Fitting a nanobody to glutaredoxin

Glutaredoxin, a small redox protein, offers a binder a mixture of charged, polar and greasy groups. Covering greasy side chains releases water and is usually favorable, but any polar group buried along with them needs a new hydrogen-bonding partner. A nanobody has to meet both demands at once, chiefly with its three CDR loops.

Target sequence: MIREDLRGLKPLMAEPLSVVMWTAPGCAHCRRTESMLARHEVPVSTQPLDDDILEFADSMGFREAPVVLGVRPDGTSTWWAGLDFGKIAEFVGLARKAADHV

Starting nanobody: QVQLVESGGGLVQPRGSLRLSCAASGFTFDIVFMSWYRQAPGKEREMVSTIYSKSNSANYSDSVKGRFTISRDNAKNTVYLHMNSLKPEDTAVYYCNAISLYYVPWGQGTQVTVSS

Structure prediction before any mutation:
Amino acid sequence: MIREDLRGLKPLMAEPLSVVMWTAPGCAHCRRTESMLARHEVPVSTQPLDDDILEFADSMGFREAPVVLGVRPDGTSTWWAGLDFGKIAEFVGLARKAADHV
Amino acid sequence: QVQLVESGGGLVQPRGSLRLSCAASGFTFDIVFMSWYRQAPGKEREMVSTIYSKSNSANYSDSVKGRFTISRDNAKNTVYLHMNSLKPEDTAVYYCNAISLYYVPWGQGTQVTVSS
């Protein structure tokens, strides 16, 4: 019998931090969020809002697009909705820090 | 903490099939969705498929639609990737991850090699 030595999950140490956005058609806040993050080299992926994310967002009290997941380099995550300059600034700052360790 | 263990990778001939498993253990109740990613040599990691914990609704990348199926056993907190009609371009390390309210754990990956 081969025993697999599974240590606790490793954070994504060599990967850039990332952002996942769920967007609606014609969403100005979505475009602005994506633009600000991309301009500062924060990796962003975008998906259309679907019923599963809408249900989750409702449970969190989120009432606007985009619904955003931010993943930090240490493996922690944070969620927000709408245009949130504080969250955007956080991830821009994290991206600058990650670039310094290349 | 959540721990993810992938299994099921290996060497397979073109048009063959494999099933990957990703077992989640530990503090799993706040998982929102689980995903499969893959990374081929010299390429960036890309999303393959995602399954939502509540509805079992699934999304697929265009490159795998119709060939791969993701499923989840909620009782076991295990996600499967059923890969059919495999092609040499599916050769990659396949990673499982989970998105929770506070953490994004990753497994260490399982190699899938489709011979040419």

All structures and binding outcomes here are computer predictions, and none is a measurement. Numbering is sequential along each chain and follows no antibody scheme. Each round mutates the nanobody and compares it with the reference, the best design so far. The first reference is the starting design, which has no reliable docked position.

Round 1 changes S to P at position 55 in CDR2, along with S to A at position 100, Y to F at position 103 and P to R at position 105 in CDR3. This variant is predicted to bind less avidly than the reference. Three hydroxyls disappear and the backbone's flexibility changes, but neither design docks reliably, so contacts cannot explain the decline. The starting design stays.

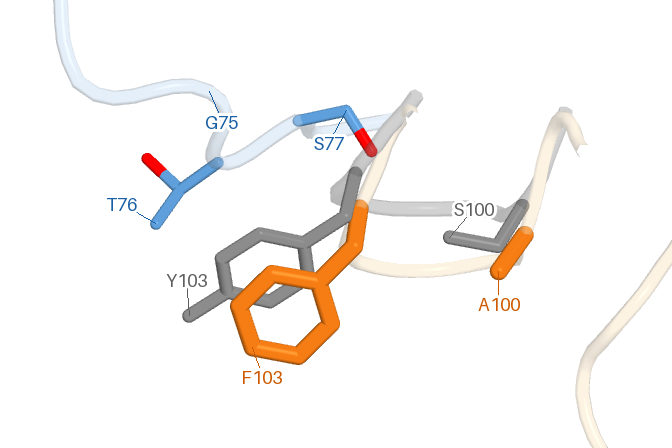
Y to F at position 103 and S to A at position 100 near target G75, T76 and S77, with the old binder overlaid on the new pose, old side chains gray, new ones orange and target residues blue. Throughout, dashed lines are the polar contacts of just the one model drawn; some don't hold up in repeat predictions, and the text doesn't count them.

Round 2 makes T to I at position 28 in CDR1, Y to W at position 52 and S to L at position 53 in CDR2, and Y to D at position 103. With these mutations, the predicted interaction is greatly reinforced, and a definite pose emerges. Binder W52 lies against target helix residues D52 and I53, and the backbone of binder D103 hydrogen-bonds to target strand residue S77. The new I28 and L53 find no lasting partner. The broad tryptophan ring is a plausible anchor, though no mutation is tested alone. All four enter the reference.

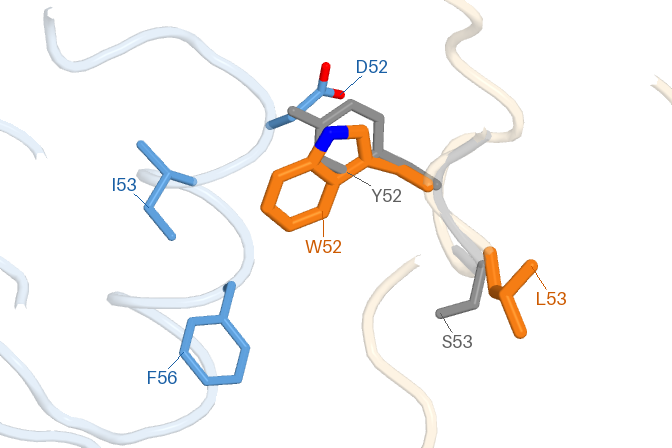
Y to W at position 52 and S to L at position 53 near target D52, I53 and F56, with the old binder overlaid on the new pose.

Round 3 tries Y to E at position 102 in CDR3, a mutation predicted to reduce affinity. The residue keeps its backbone pairing with target S77 but loses a further hydrogen bond from its backbone to that serine. That loss may account for the decline, and the reference keeps Y102.

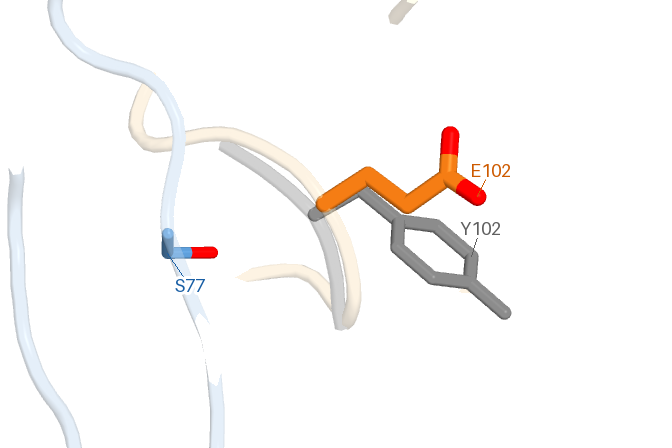
Y to E at position 102 beside target S77.

Round 4 combines S to I at position 55 with D to S at position 103. The takeaway is that predicted binding deteriorates sharply, and docking becomes uncertain. In the reference, binder S55 hydrogen-bonds to target D52, which an isoleucine side chain cannot do. Replacing D103 could also disturb its backbone bond to target S77, so the cause is unresolved. Both are dropped.

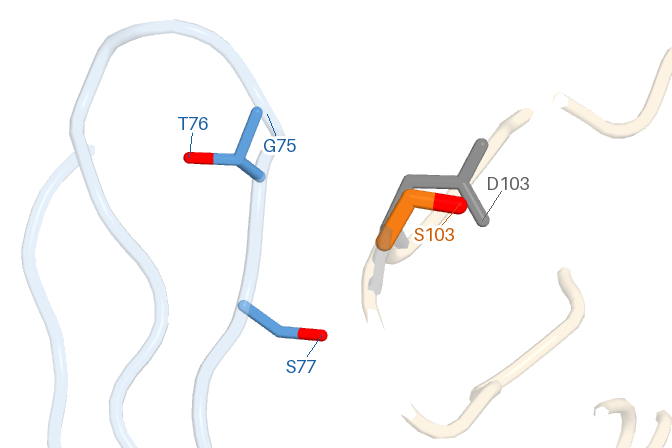
D to S at position 103 near target G75, T76 and S77.

Round 5 makes I to V at position 99 in CDR3. Once this is done, the binder is expected to grip more tightly than the reference does. Both side chains nestle against L69 and W79 on the target's strands. Valine is one carbon smaller and may fit this hydrophobic patch with less crowding. V99 joins the reference.

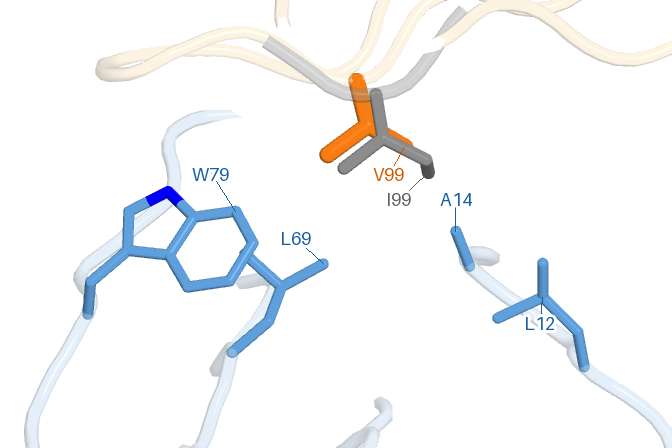
I to V at position 99 among target L12, A14, L69 and W79.

Round 6 pairs S to R at position 35 in CDR1 with D to K at position 103. Together they greatly weaken the modelled interaction. Binder position 35 has no stable contact before or after, and K103 retains the backbone bond to target S77, yet the nanobody shifts position. The added bulk or positive charge may be responsible, but the contacts do not say. Neither is kept.

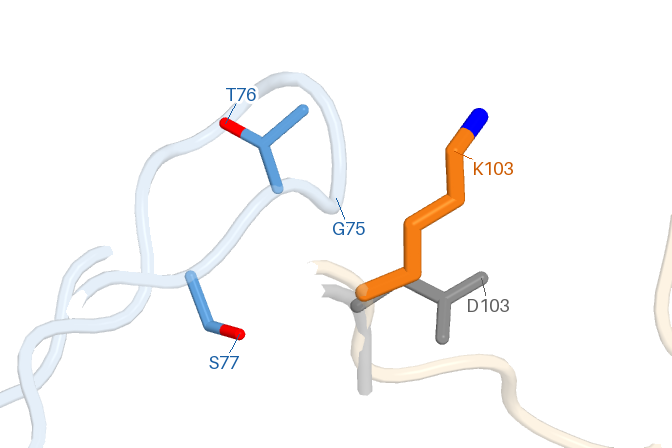
D to K at position 103 near target G75, T76 and S77.

Round 7 brings F to M at position 33 in CDR1, K to D at position 54 in CDR2, V to I at position 99 and S to P at position 100. This variant is predicted to bind far less avidly, and it has no dependable pose. In the reference, binder F33 rests on target L12 and W22, K54 lies against target E55, and the S100 backbone hydrogen-bonds to target W79. The mutations remove an aromatic ring, put an acid beside an acid, undo round 5 and constrain the backbone. Any could contribute, and all are discarded.

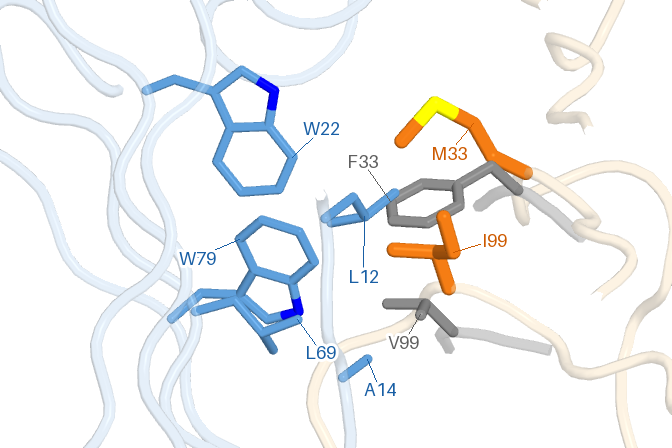
F to M at position 33 and V to I at position 99 near target L12, W22, L69 and W79, with the variant overlaid on the earlier pose.

Round 8 tries F to L at position 33 with S to P at position 55. The predicted interaction is badly undermined. Binder L33 lacks phenylalanine's hold on target L12 and W22, while P55 touches target D52 and E55 but gives up the hydrogen bond. The pose moves, bringing binder Y37 onto target L12 and W52 onto target F56, and pulling K54 off target E55. The new packing apparently cannot replace what is lost, so the reference stands.

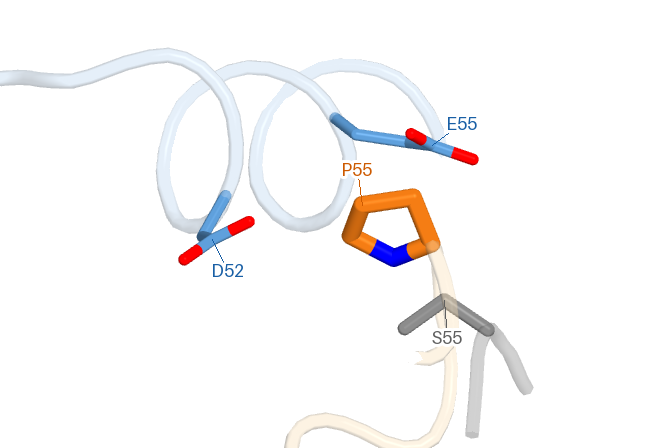
S to P at position 55 beside target D52 and E55.

Round 9 combines S to R at position 100 with Y to E at position 102, a pair predicted to enhance affinity. Binder R100 loses the backbone bond to target W79 and only grazes S77 and W79, while E102 preserves the backbone pairing with target S77. The backbone of binder L101 now bonds to W79 instead, and framework Y37 gains a hydrogen bond to the backbone of target A14. E102 alone was unfavorable in round 3, so its effect may depend on its neighbors, or R100 may outweigh it. Both are carried forward.

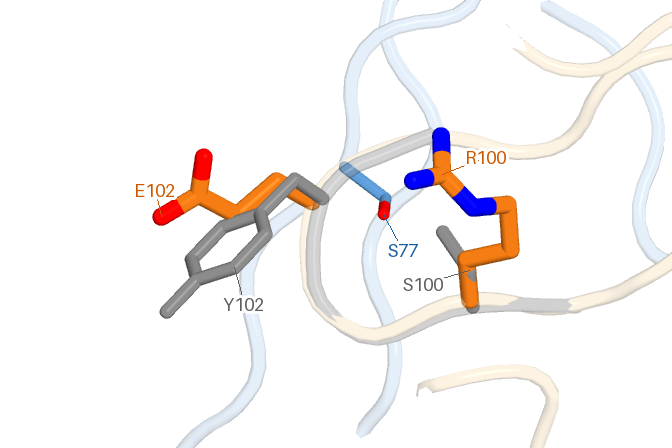
S to R at position 100 and Y to E at position 102 near target S77.

Round 10 makes W to V at position 52 and E to N at position 102. Predicted binding deteriorates steeply, leaving no trustworthy pose. Valine probably cannot cover target D52 and I53 as tryptophan does, although the mutation at 102 could also unsettle the pairing with target S77. The reference is unchanged.

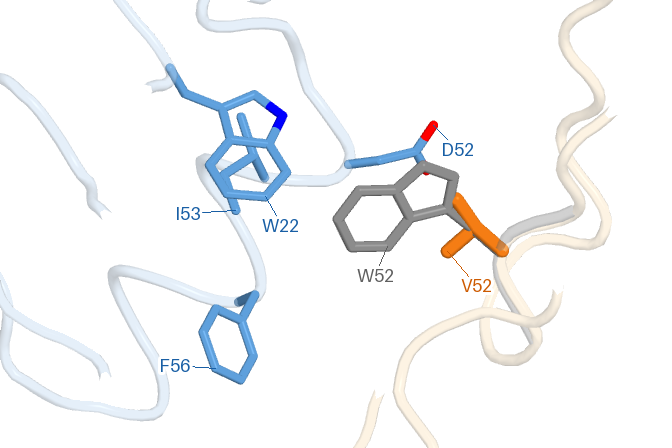
W to V at position 52 near target W22, D52, I53 and F56, with the variant overlaid on the earlier pose.

Round 11 makes V to F at position 32 in CDR1. The binder is then expected to grip far more loosely. Either side chain meets target F56, but with phenylalanine the pose shifts and binder Y37 loses its bond to target A14. The ring seems too large for this spot, and V32 stays.

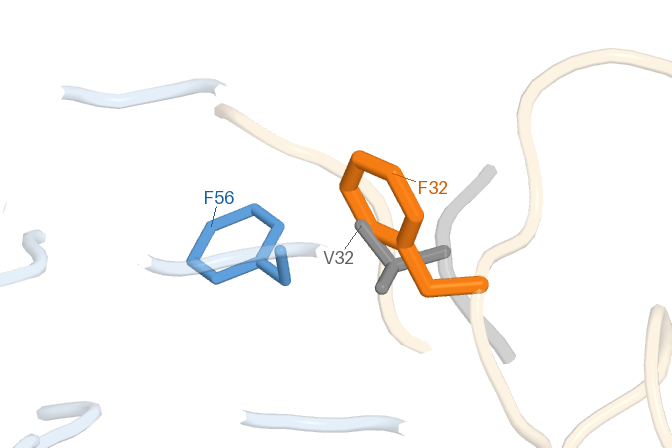
V to F at position 32 beside target F56.

Round 12 tries R to K at position 100. This greatly weakens the modelled interaction, and the nanobody no longer docks convincingly. Arginine's faint contact with target S77 and W79 does not explain so large an effect, but positive charge alone appears insufficient. R100 remains.

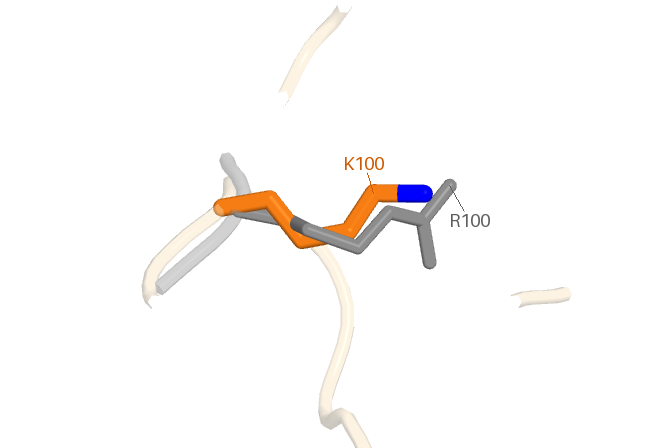
R to K at position 100, with the variant overlaid on the earlier pose and no target residue near enough to draw.

Round 13 makes L to F at position 101 in CDR3. The variant is predicted to bind much less avidly. Leucine sits against target helix residues F56 and M60. Phenylalanine keeps M60 and the backbone bond to target W79, but trades F56 for packing on W79, while the backbones at 101 and 102 add bonds to target S77. Leucine's fit against F56 may matter more than these additions, and L101 is retained.

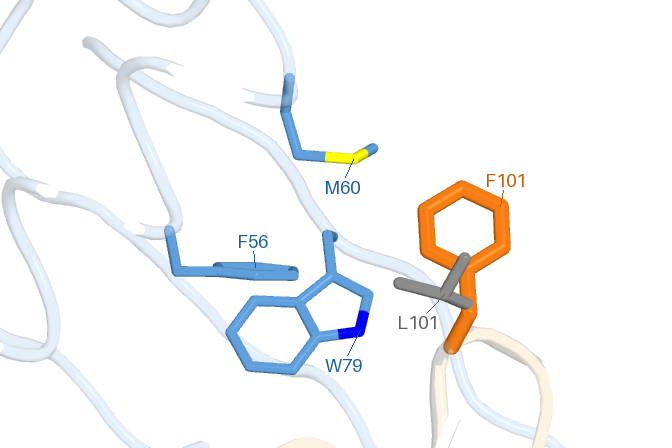
L to F at position 101 among target F56, M60 and W79.

Round 14 tries R to Y at position 100. The predicted interaction is severely undermined, with no reliable pose left. Neither an aromatic ring nor lysine's charge stands in for arginine, which hardly contacts the target. It might help shape CDR3, though the contacts cannot establish this. R100 stays.

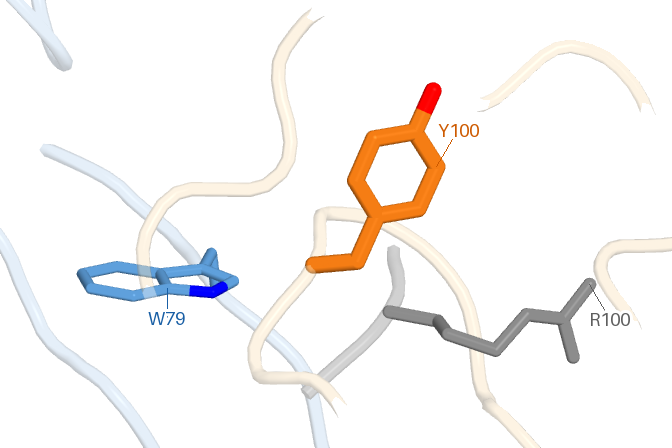
R to Y at position 100 near target W79.

Round 15 combines F to N at position 33, S to D at position 55, L to V at position 101 and D to E at position 103. The set is predicted to reduce affinity greatly, and docking is again uncertain. It puts a polar group where binder F33 covered target L12 and W22, sets an acid opposite target D52, shortens the side chain that reached target F56 and M60, and alters a residue bonded to target S77. Their effects cannot be separated, and none is kept.

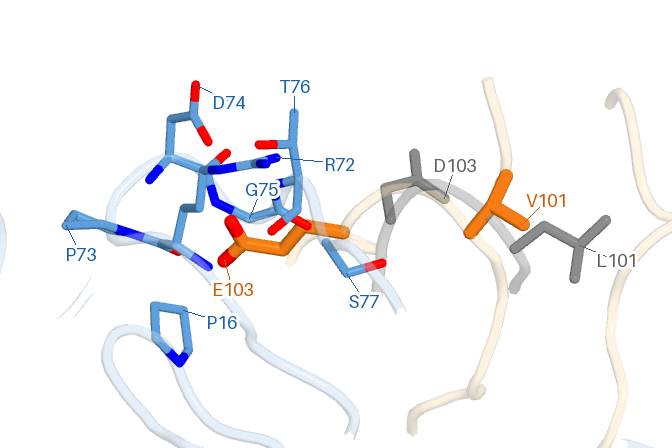
L to V at position 101 and D to E at position 103 near target P16 and R72 through S77, with the variant overlaid on the earlier pose.

Round 16 makes S to Y at position 57 in CDR2. Predicted binding falls steeply. Serine's hydrogen bond to target D52 gives way to tyrosine packing on target R3 and D52. The pose shifts, with binder W52 reaching target W22, N59 reaching target D5 and the R100 backbone bonding to target W79. A small hydroxyl side chain seems to suit the aspartate better than a bulky one, so S57 remains.

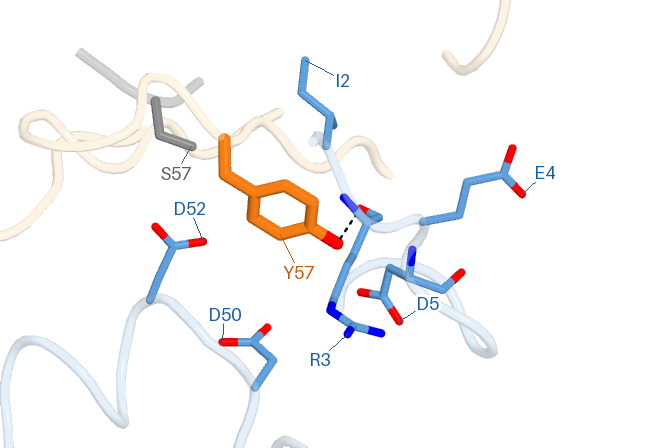
S to Y at position 57 near target R3, D5 and D52.

Round 17 pairs V to I at position 32 with V to M at position 104 in CDR3. The binder is expected to grip far more loosely. Locally little changes: binder I32 still meets target F56, and M104 still lies on target V71 and pairs with the G75 backbone. Farther away, binder F33 loses target L12, and Y37 loses both its packing on target M13 and its bond to A14. One or both larger side chains may pry the nanobody from that loop. Both are dropped.

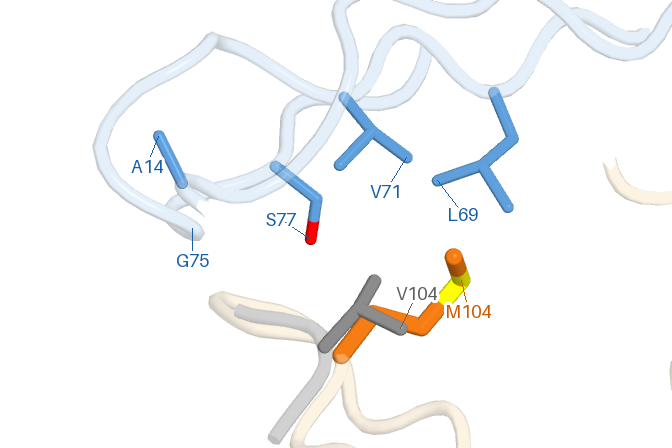
V to M at position 104 near target A14, L69, V71, G75 and S77.

The best design overall is the one from round 9, which docks confidently and is predicted to bind far better than the start. It carries I28, W52, L53, V99, R100, E102 and D103.

Final nanobody: QVQLVESGGGLVQPRGSLRLSCAASGFIFDIVFMSWYRQAPGKEREMVSTIWLKSNSANYSDSVKGRFTISRDNAKNTVYLHMNSLKPEDTAVYYCNAVRLEDVPWGQGTQVTVSS

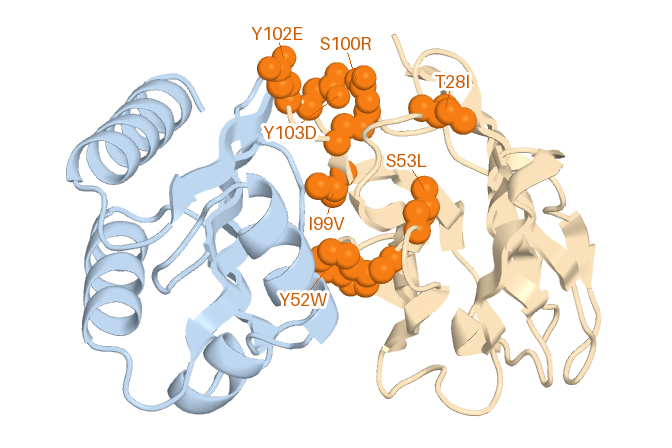
The whole final complex, with the target pale blue, the binder pale orange and side chains that differ from the start as orange spheres.

On the target's hydrophobic surfaces, the predictions favor closely sized side chains: binder V32 on target F56, V99 on L69 and W79, and L101 on F56 and M60. Enlarging any of these alone is unfavorable. The design also uses aromatic F33 on target L12 and W22, broad W52 on target D52 and I53, and compact V104 on target V71, although these positions are only varied in combination.

At the acidic helix, the predictions favor small hydrogen-bond donors, binder S55 and S57, facing target D52, with K54 forming a salt bridge to target E55. Along the target's strands, the backbone of binder residues 101 to 104 bonds to W79, S77 and G75, and arginine is preferred at position 100 for reasons the contacts leave open. The framework covers the target's loop, with Y37 packing on M13 and bonding to the L12 and A14 backbone, and R45 and W106 resting on E15.

The predictions argue against extra bulk at snug positions, against replacing the CDR2 serines and, more tentatively, against acids facing target D52 or E55. New contacts are poor grounds for keeping a mutation when they displace the ones that seat the nanobody.